# Editing a minibinder against LptA

The target was the lipopolysaccharide export system protein LptA from Halomonas anticariensis.

Target sequence: MTRLFRSPSKPRFPSGLLMAGMLATLAALPVQALESDANAPIEVTADRLDLDEHAGTAIYTGDVDIQQGSMQLTGERVEILRNDAGEVTRITATGDRAYIEQRPAPDEPIVRGWGRKIIYHAAERRVELINQAELHQAHDTFDGGYVQYYLDSRTVQARSDVEGQERQRVRMTLNPEQE

Starting binder sequence: SIERLRRRLEALLARLKANGAVDAEVVIDDENDDIKVRIEAGPAGKPRSRYLSYIADFLFSMMRDLRRES

Co-folded model of the target and the binder:
């Protein structure tokens, strides 16, 4: 036998001036939020793969297409080098021409590059375009024997003279329609 | 052991072979402490798969572990 007891509750109005404790909260931003490509799985299309564990190399041959997030790399031959911890440190593509594209940030246009040899340095996020090099960054183009591009700073460096090979003059086209 | 490593590599490669997308060969060179793997496109055409990169990661990880055991 259970009886519920009901009593009217009086509203209570606590009054008091709260001293606002100035809580300086330092918002910690995730360091890796803009590096999603580096953490994405690598997907490959190729005719052939040769692995050599001692050398730390994976060599893909035959109309190679490699994708990691927004990064795409194509060539006739691609070598992926890993360190002893199994981390990719360098990707080298060769072809007539090898091609790379990558979105530097979520709201940035895709950067496209060509060269007979392309070297991607994963730790530095740096791309080298070597021999018949061409880089398209938004509406800008850069041509030469050697073009270097830093994905994070979006810095471009180009040179015309590649010793021991044919000279390829540097050309730059800036689109004036950006008003 | 090397034989156990070979069986595990061949089991991983069997997934790619079952799709008809690849032919694969494993060569173990115990004399030079090395393992080489060759994977070629099969009759169905070029494979597009993260499995190609997973096999590389698996090989490098297993050889590191094998060297520490020996």
């Amino acid at each position: 036998m259970t009886r519920l007891f009901r009593s009217p509750s009086k509203p209570r109005f606590p009054s008091g001036l709260l001293m606002a404790g100035m809580l300086a909260t330092l918002a910690a931003l995730p360091v890796q939020a803009l590096e999603s490509d580096a953490n994405a799985p690598i997907e490959v299309t190729a005719d052939r793969l040769d692995l050599d564990e001692h050398a730390g190399t994976a060599i893909y041959t035959g109309d190679v297409d490699i994708q990691q997030g927004s990064m795409q790399l194509t060539g006739e031959r691609v070598e992926i080098l890993r360190n002893d911890a199994g981390e990719v440190t360098r990707i080298t593509a060769t072809g007539d021409r090898a091609y790379i594209e990558q979105r530097p940030a979520p709201d940035e246009p895709i950067v496209r590059g060509w060269g007979r040899k392309i070297i991607y340095h994963a730790a530095e996020r740096r791309v080298e375009l070597i021999n018949q090099a061409e880089l398209h960054q938004a509406h800008d183009t850069f041509d030469g024997g050697y073009v270097q591009y830093y994905l994070d700073s979006r810095t471009v460096q180009a040179r015309s003279d590649v010793e021991g090979q044919e000279r390829q003059r540097v050309r730059m086209t800036l689109n004036p329609e950006q008003e | 052991s090397i034989e156990r490593l070979r069986r595990r590599l061949e089991a991983l490669l069997a997934r790619l072979k079952a799709n008809g997308a690849v032919d694969a060969e494993v060569v173990i060179d115990d004399e030079n402490d090395d393992i080489k793997v060759r994977i070629e496109a099969g009759p169905a055409g070029k494979p597009r798969s993260r499995y190609l990169s997973y096999i590389a990661d698996f090989l490098f990880s297993m050889m590191r572990d094998l060297r520490r055991e020996s």

All structures and binding effects described here were predicted by computation, and none was measured in an experiment.

## Helix 2 and the patch around target Arg82

Step 1 made the edit F60D in the binder's second helix, where Phe60 rested against target Glu53, Gly56, Thr57 and Arg82. The predicted effect was negative, and the variant could not be placed reliably on the target. Aspartate probably covered too little of this patch, while also bringing a negative charge near target Glu53.

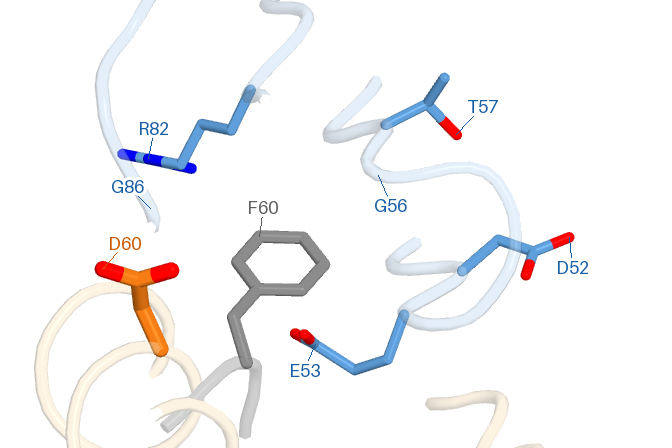
F60D is shown near target Glu53, Gly56, Thr57 and Arg82, with the old side chain in gray, the new one in orange and target residues in blue. Here and below, any dashes link polar atoms that lie close in one sampled model; the text counts only contacts that most of the models share.

Step 2 applied R38K/R48K/F60G to the starting design. Besides the Phe60 ring, this replaced binder Arg38, which formed a salt bridge with target Asp50, and binder Arg48, which grazed target Val44 and Thr45. The variant was predicted to bind more weakly, and its position was uncertain. Losing the ring was a plausible cause, although the lysines may have contributed.

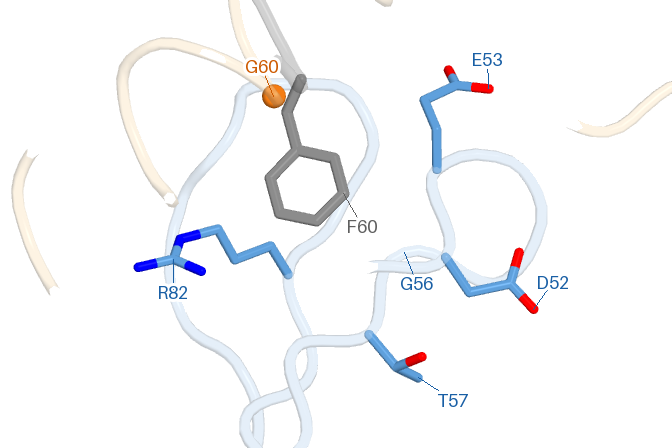
F60G is shown beside target Asp52, Glu53, Gly56, Thr57 and Arg82.

Step 3 tried I39V/K46A/D57T/F60A, again changing Phe60. Binder Ile39 lay against target Leu49, Lys46 paired with target Asp47 and Asp63, and Asp57 paired with target Arg82. These edits were predicted to impair binding, and no dependable complex emerged. Trimming hydrophobic side chains while removing salt bridges probably gave up too much at once.

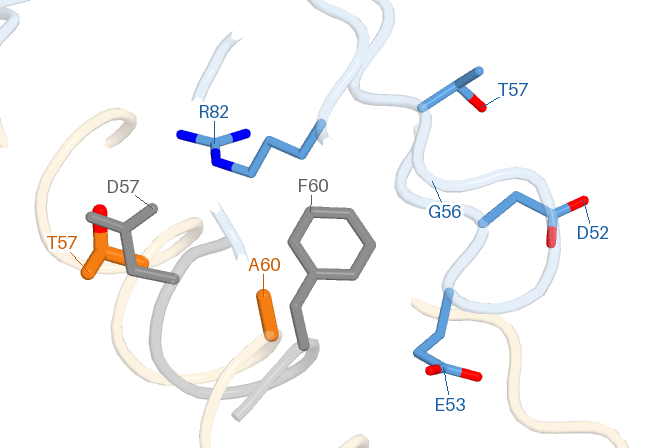
F60A and D57T are shown near target Glu53, Thr57 and Arg82, with the variant laid onto the earlier pose.

Step 4 introduced A41V/F60W/M63I. Alongside Phe60, binder Met63 touched target Glu53, while Ala41 made a backbone hydrogen bond with target Asp47. The variant was predicted to bind more tightly and became the best design so far.

Trp60 reached target Leu51 as well as Glu53, Gly56 and Arg82. Val41 kept the backbone bond, and Ile63 still met target Glu53. Elsewhere, binder Ser53 gained a hydrogen bond to target Val44 as Ser49 lost its own. The larger indole ring may have covered the patch more fully, though its share could not be separated from the other edits.

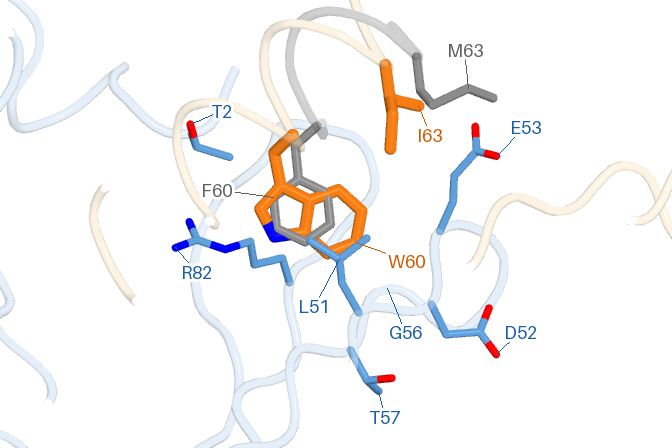
F60W and M63I are shown near target Leu51, Glu53, Gly56 and Arg82, with the old binder laid onto the new pose.

## The paired strand and the loop beyond it

Step 5 reversed a charge with R50E, at a binder loop residue that only brushed target Glu43, Val44 and Thr45. The design was predicted to bind worse, so the edit was dropped. Glu50 made no lasting contact with the target. An acid was probably a poorer neighbor for target Glu43 than the positively charged arginine had been.

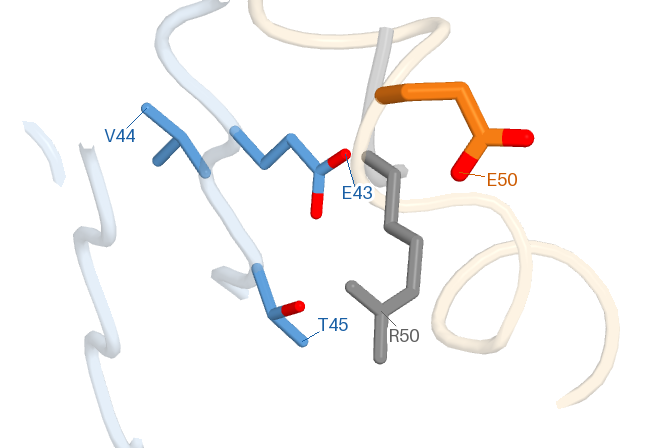
R50E is shown beside target Glu43, Val44 and Thr45.

Step 6 combined R4D/G20F/V37I/S49P. Binder Arg4 and Gly20 had no regular partners on the target, Val37 paired its backbone with target Leu51, and Ser49 hydrogen-bonded to the backbone of target Ala46. The predicted effect was positive, and all four edits were carried forward.

Ile37 preserved the strand pairing, Pro49 settled against target Thr45, and Asp4 and Phe20 stayed off the interface. Binder Glu40, Val41 and Trp60 gained contact with target Arg48, Asp47 and Asp52, respectively. Proline restricts the backbone and may have steadied the loop, but no single edit could be credited.

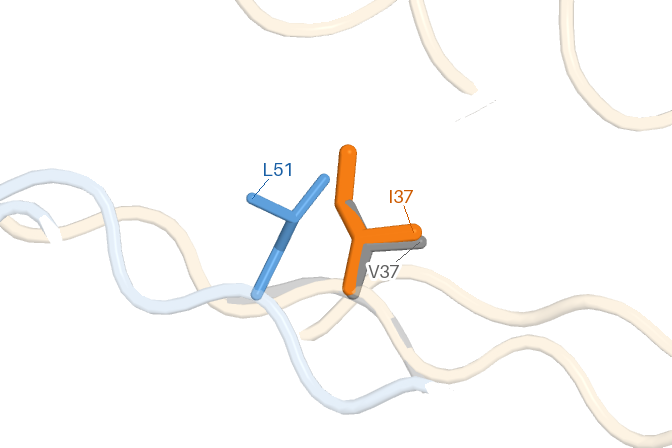
V37I is shown next to target Leu51.

Step 7 tested E40M/A56M/R67Q. Binder Glu40 and Arg67 formed salt bridges with target Arg48 and Glu53, respectively, and Ala56 sat just within reach of target Leu49, Leu51 and Tyr60. The combination was predicted to bind more weakly than the best design so far.

Met56 leaned on target Leu49, Ala58 and Arg82. Met40 still touched target Arg48, and Gln67 hydrogen-bonded to target Glu53, but neither could form a salt bridge. The added packing apparently did not repay the lost charge pairing.

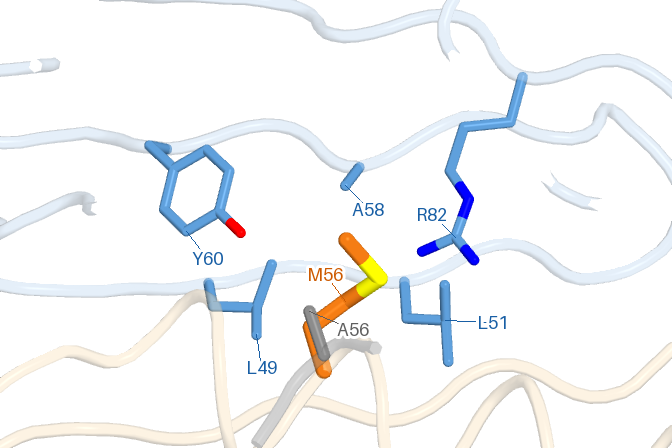
A56M is shown among target Leu49, Leu51, Ala58, Tyr60 and Arg82.

Step 8 brought in I35E/R38K/L59V/I63L. Binder Ile35 and Ile63 both touched target Glu53, Arg38 paired with target Asp50, and Leu59 met target Leu51. The predicted effect was strongly negative, leaving no trustworthy placement to inspect. Glu35 may have been repelled by target Glu53, and the shorter Val59 may have left target Leu51 less covered.

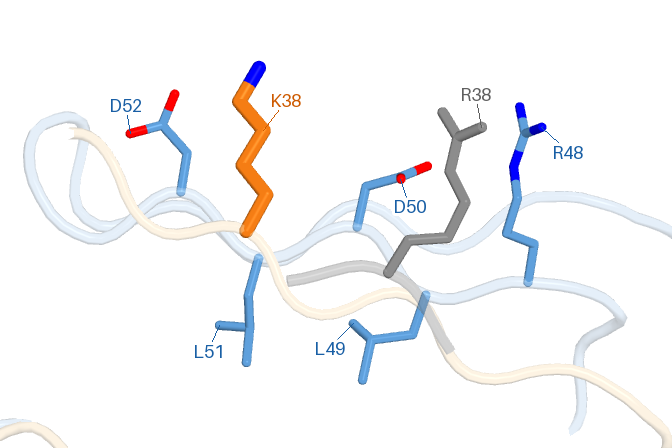
R38K is shown near target Arg48, Asp50 and Asp52, with the variant laid onto the earlier pose.

Step 9 made the edits I39Y/E40R/R50Q/Y51A. Binder Ile39 lay against target Leu49, Glu40 paired with target Arg48, Arg50 now paired with target Glu43, and Tyr51 skimmed target Val44. The variant was predicted to bind far worse, and how it would sit was unclear. Arg40 would have faced another positive charge, and tyrosine may have been too bulky at position 39.

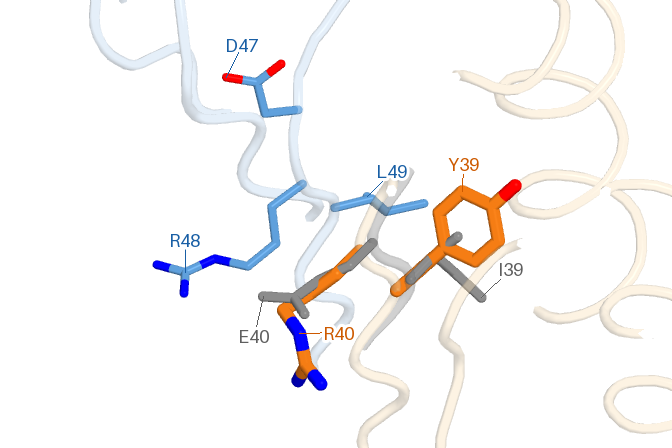
I39Y and E40R are shown by target Asp47, Arg48 and Leu49, with the variant laid onto the earlier pose.

Step 10, E40D, shortened the binder acid that paired with target Arg48. This single edit was predicted to improve binding, and it joined the best design so far.

Asp40 held on to the salt bridge while the binder shifted, bringing its Tyr51 against target Glu43 and Thr45 and its Leu52 against target Arg48. Aspartate offers the same charge on a less flexible side chain, which may have allowed a snugger fit nearby.

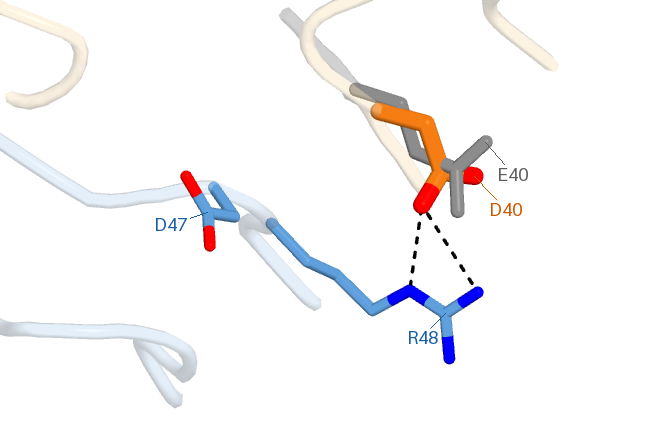
E40D is shown beside target Asp47 and Arg48.

## Where the loop meets helix 2

Step 11 tried I39E/Y51R/L52W. Binder Ile39 covered target Leu49, and Tyr51 lay over target Glu43 and Thr45. Leu52 bonded through its backbone to target Val44 and nestled against target Ala46, Arg48 and Tyr60. The edits were predicted to impair binding severely, and the complex could not be modelled with confidence. Likely culprits were a charge beside hydrophobic target Leu49 and a tryptophan too large for the leucine's space.

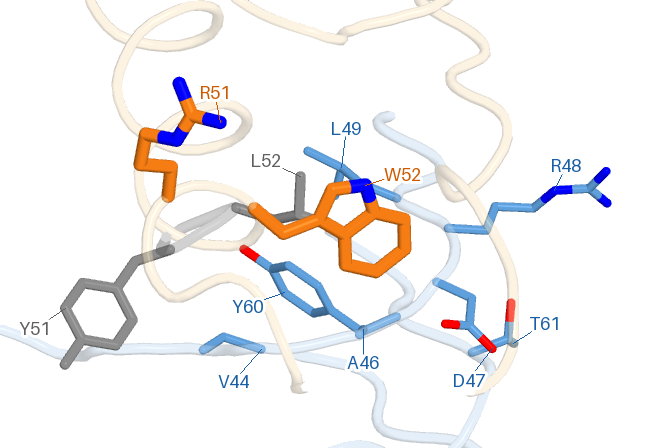
L52W and Y51R are shown near target Val44, Ala46, Arg48 and Tyr60, with the variant laid onto the earlier pose.

Step 12 combined D30P/D34S/Y51D/W60F. Binder Asp30 had no regular target partner, while Asp34 hydrogen-bonded to the backbone of target His54. Tyr51 lay over target Glu43 and Thr45, and Trp60 spanned the patch between target Leu51 and Arg82. The predicted effect was negative.

In a shifted pose, Pro30 stayed clear, Ser34 only grazed target His54, and Asp51 touched target Glu43 and bonded to the backbone of target Val44. Phe60 did not reach target Asp52, which also lost its salt bridge to binder Lys36. Reduced aromatic coverage and an acid beside target Glu43 may both have mattered.

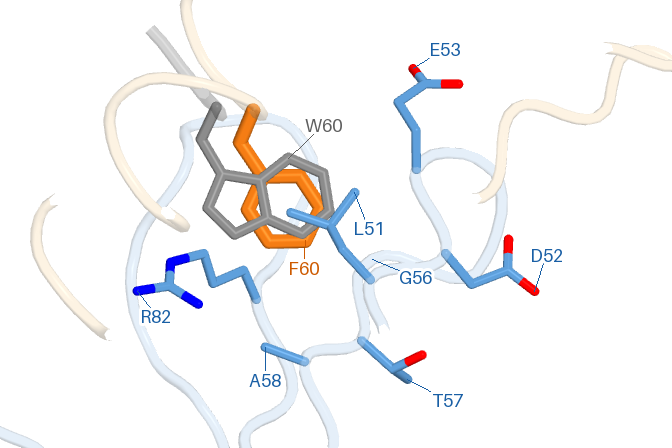
W60F is shown among target Leu51, Asp52, Glu53, Gly56, Thr57 and Arg82.

Step 13, Y54Q, changed a binder tyrosine that rested on target Glu43 and hydrogen-bonded to it. The variant was predicted to bind more weakly. Gln54 bonded to the backbone of target Ile42 instead, and the pose moved, with binder Tyr51 leaving target Glu43 and Thr45 as binder Arg48 met target Thr45 and Ala46. The Tyr54 ring had probably helped hold this end of the interface in place.

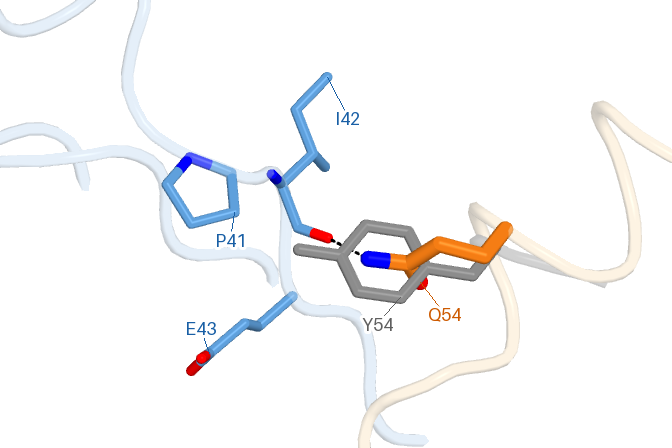
Y54Q is shown beside target Pro41, Ile42 and Glu43.

## The margins of the interface

Step 14 made the edit L16I in the binder's first helix, where Leu16 had no persistent contact with the target. The predicted effect was negative. Ile16 also stayed off the target, yet the pose shifted and binder Ser53 lost its hydrogen bond to target Val44. Direct contacts did not explain the result, although a beta-branched side chain could have disturbed the binder's own packing.

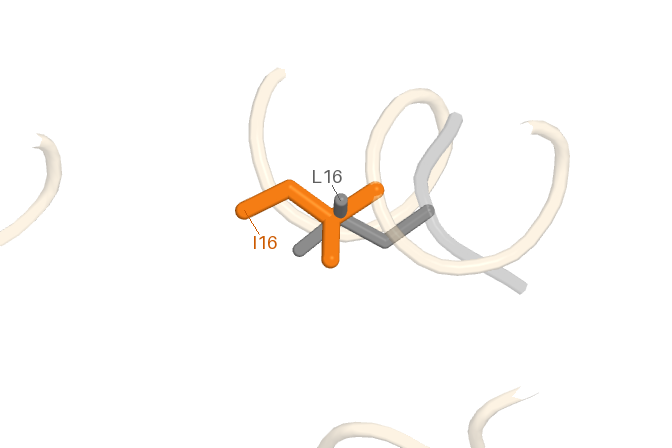
L16I is shown with no target residue close enough to be drawn.

Step 15 tested N19E/N32T/Y54Q. Binder Asn19 was off the interface, Asn32 lightly touched target His54, and Tyr54 engaged target Glu43. This set was predicted to bind worse than the best design so far. Neither Glu19 nor Thr32 held a target contact, Gln54 again turned to the backbone of target Ile42, and binder Asp34 lost its bond to target His54. Given step 13, Y54Q probably accounted for at least part of the loss.

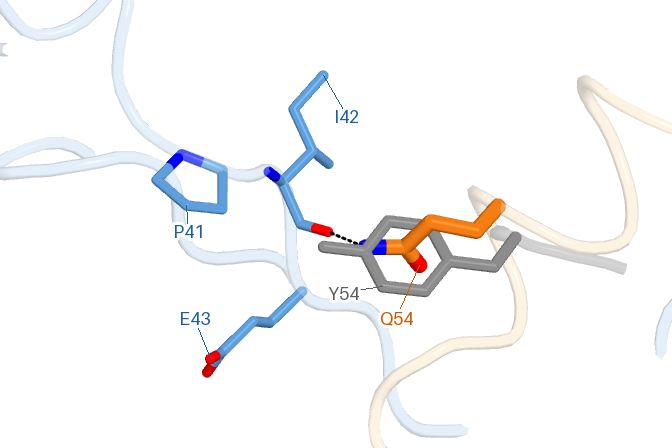
Y54Q is shown in this variant near target Pro41, Ile42 and Glu43.

Step 16 introduced D34T/Y51D/S53A/Y54R. Binder Asp34 bonded to target His54, both tyrosines touched target Glu43, and Ser53 hydrogen-bonded to the backbone of target Ile42 and Val44. Together the edits were predicted to impair binding.

Thr34 kept the bond to target His54 and added one to target Asp52. However, Ala53 touched target Ile42 and Val44 without hydrogen bonding, Asp51 scarcely reached target Val44, and Arg54 found no stable partner. Losing the serine hydroxyl and both rings probably outweighed any gain at position 34.

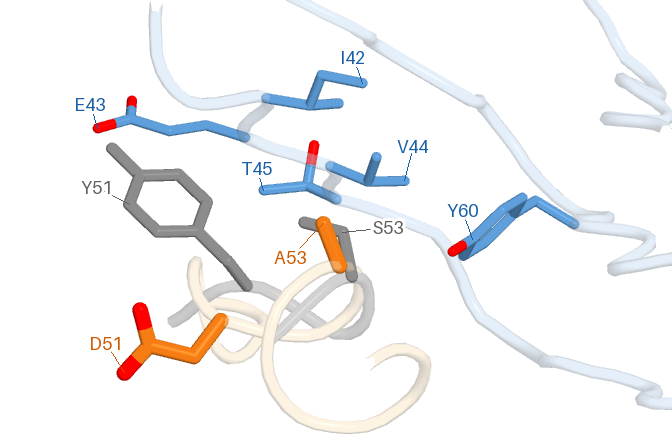
S53A and Y51D are shown near target Ile42, Glu43, Val44 and Thr45.

Step 17 tried N32T alone, at the binder loop residue that brushed target His54. The design was predicted to bind more weakly. Thr32 lost that light contact and the pose shifted, with binder Asp34 giving up its bond to target His54 and Tyr51 leaving target Glu43. Asparagine adopts turn conformations that threonine tolerates poorly, so an altered loop shape may have been responsible, and may also have contributed in step 15.

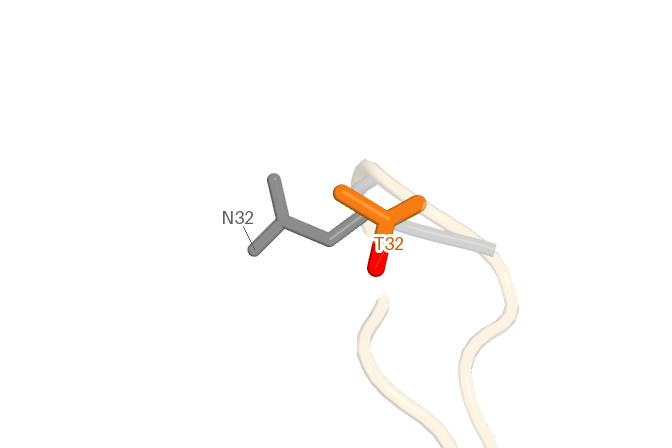
N32T is shown with the old binder laid onto the new pose and no target residue close enough to be drawn.

## The whole interface

The best design overall came from step 10 and carried R4D/G20F/V37I/E40D/A41V/S49P/F60W/M63I. It was predicted to bind far more tightly than the starting design, and its interface was modelled with confidence.

Final binder sequence: SIEDLRRRLEALLARLKANFAVDAEVVIDDENDDIKIRIDVGPAGKPRPRYLSYIADFLWSMIRDLRRES

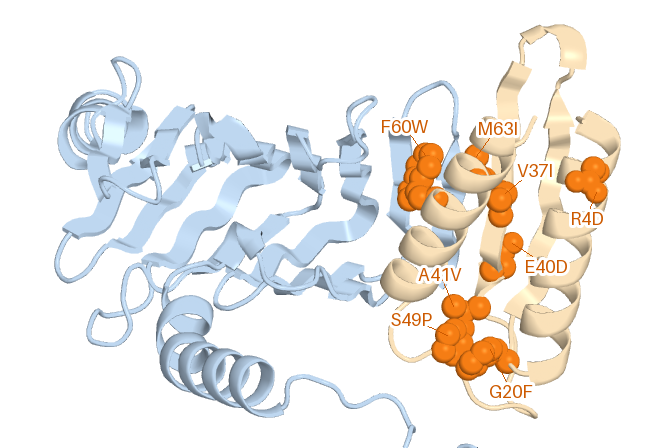
The final complex is shown with the target in pale blue, the binder in pale orange and the side chains that differ from the start as orange spheres.

The predictions favored a binder strand that paired with the target's, with binder positions 35, 37, 39 and 41 bonding backbone to backbone with target Glu53, Leu51, Leu49 and Asp47. Isoleucine or valine occupied all of these positions. Between them, binder Lys36, Arg38 and Asp40 complemented the charges of target Asp52, Asp50 and Arg48, with aspartate preferred over glutamate at 40.

Along helix 2, they favored a large aromatic at 60, with tryptophan in the best design, and hydrophobic side chains at 52, 59 and 63. Binder Asp57 and Arg67 supplied salt bridges to target Arg82 and Glu53. Near the start of that helix, the favored arrangement had tyrosines at 51 and 54 over target Glu43 and a serine at 53 bonding to the target backbone.

Single edits argued against an acid at binder position 50 or 60, glutamine at 54, and even the mild-looking L16I and N32T. Combined edits suggested, less directly, avoiding acids at 35, 39 and 51, a positive charge at 40, extra bulk at 39 or 52, and small residues at 60.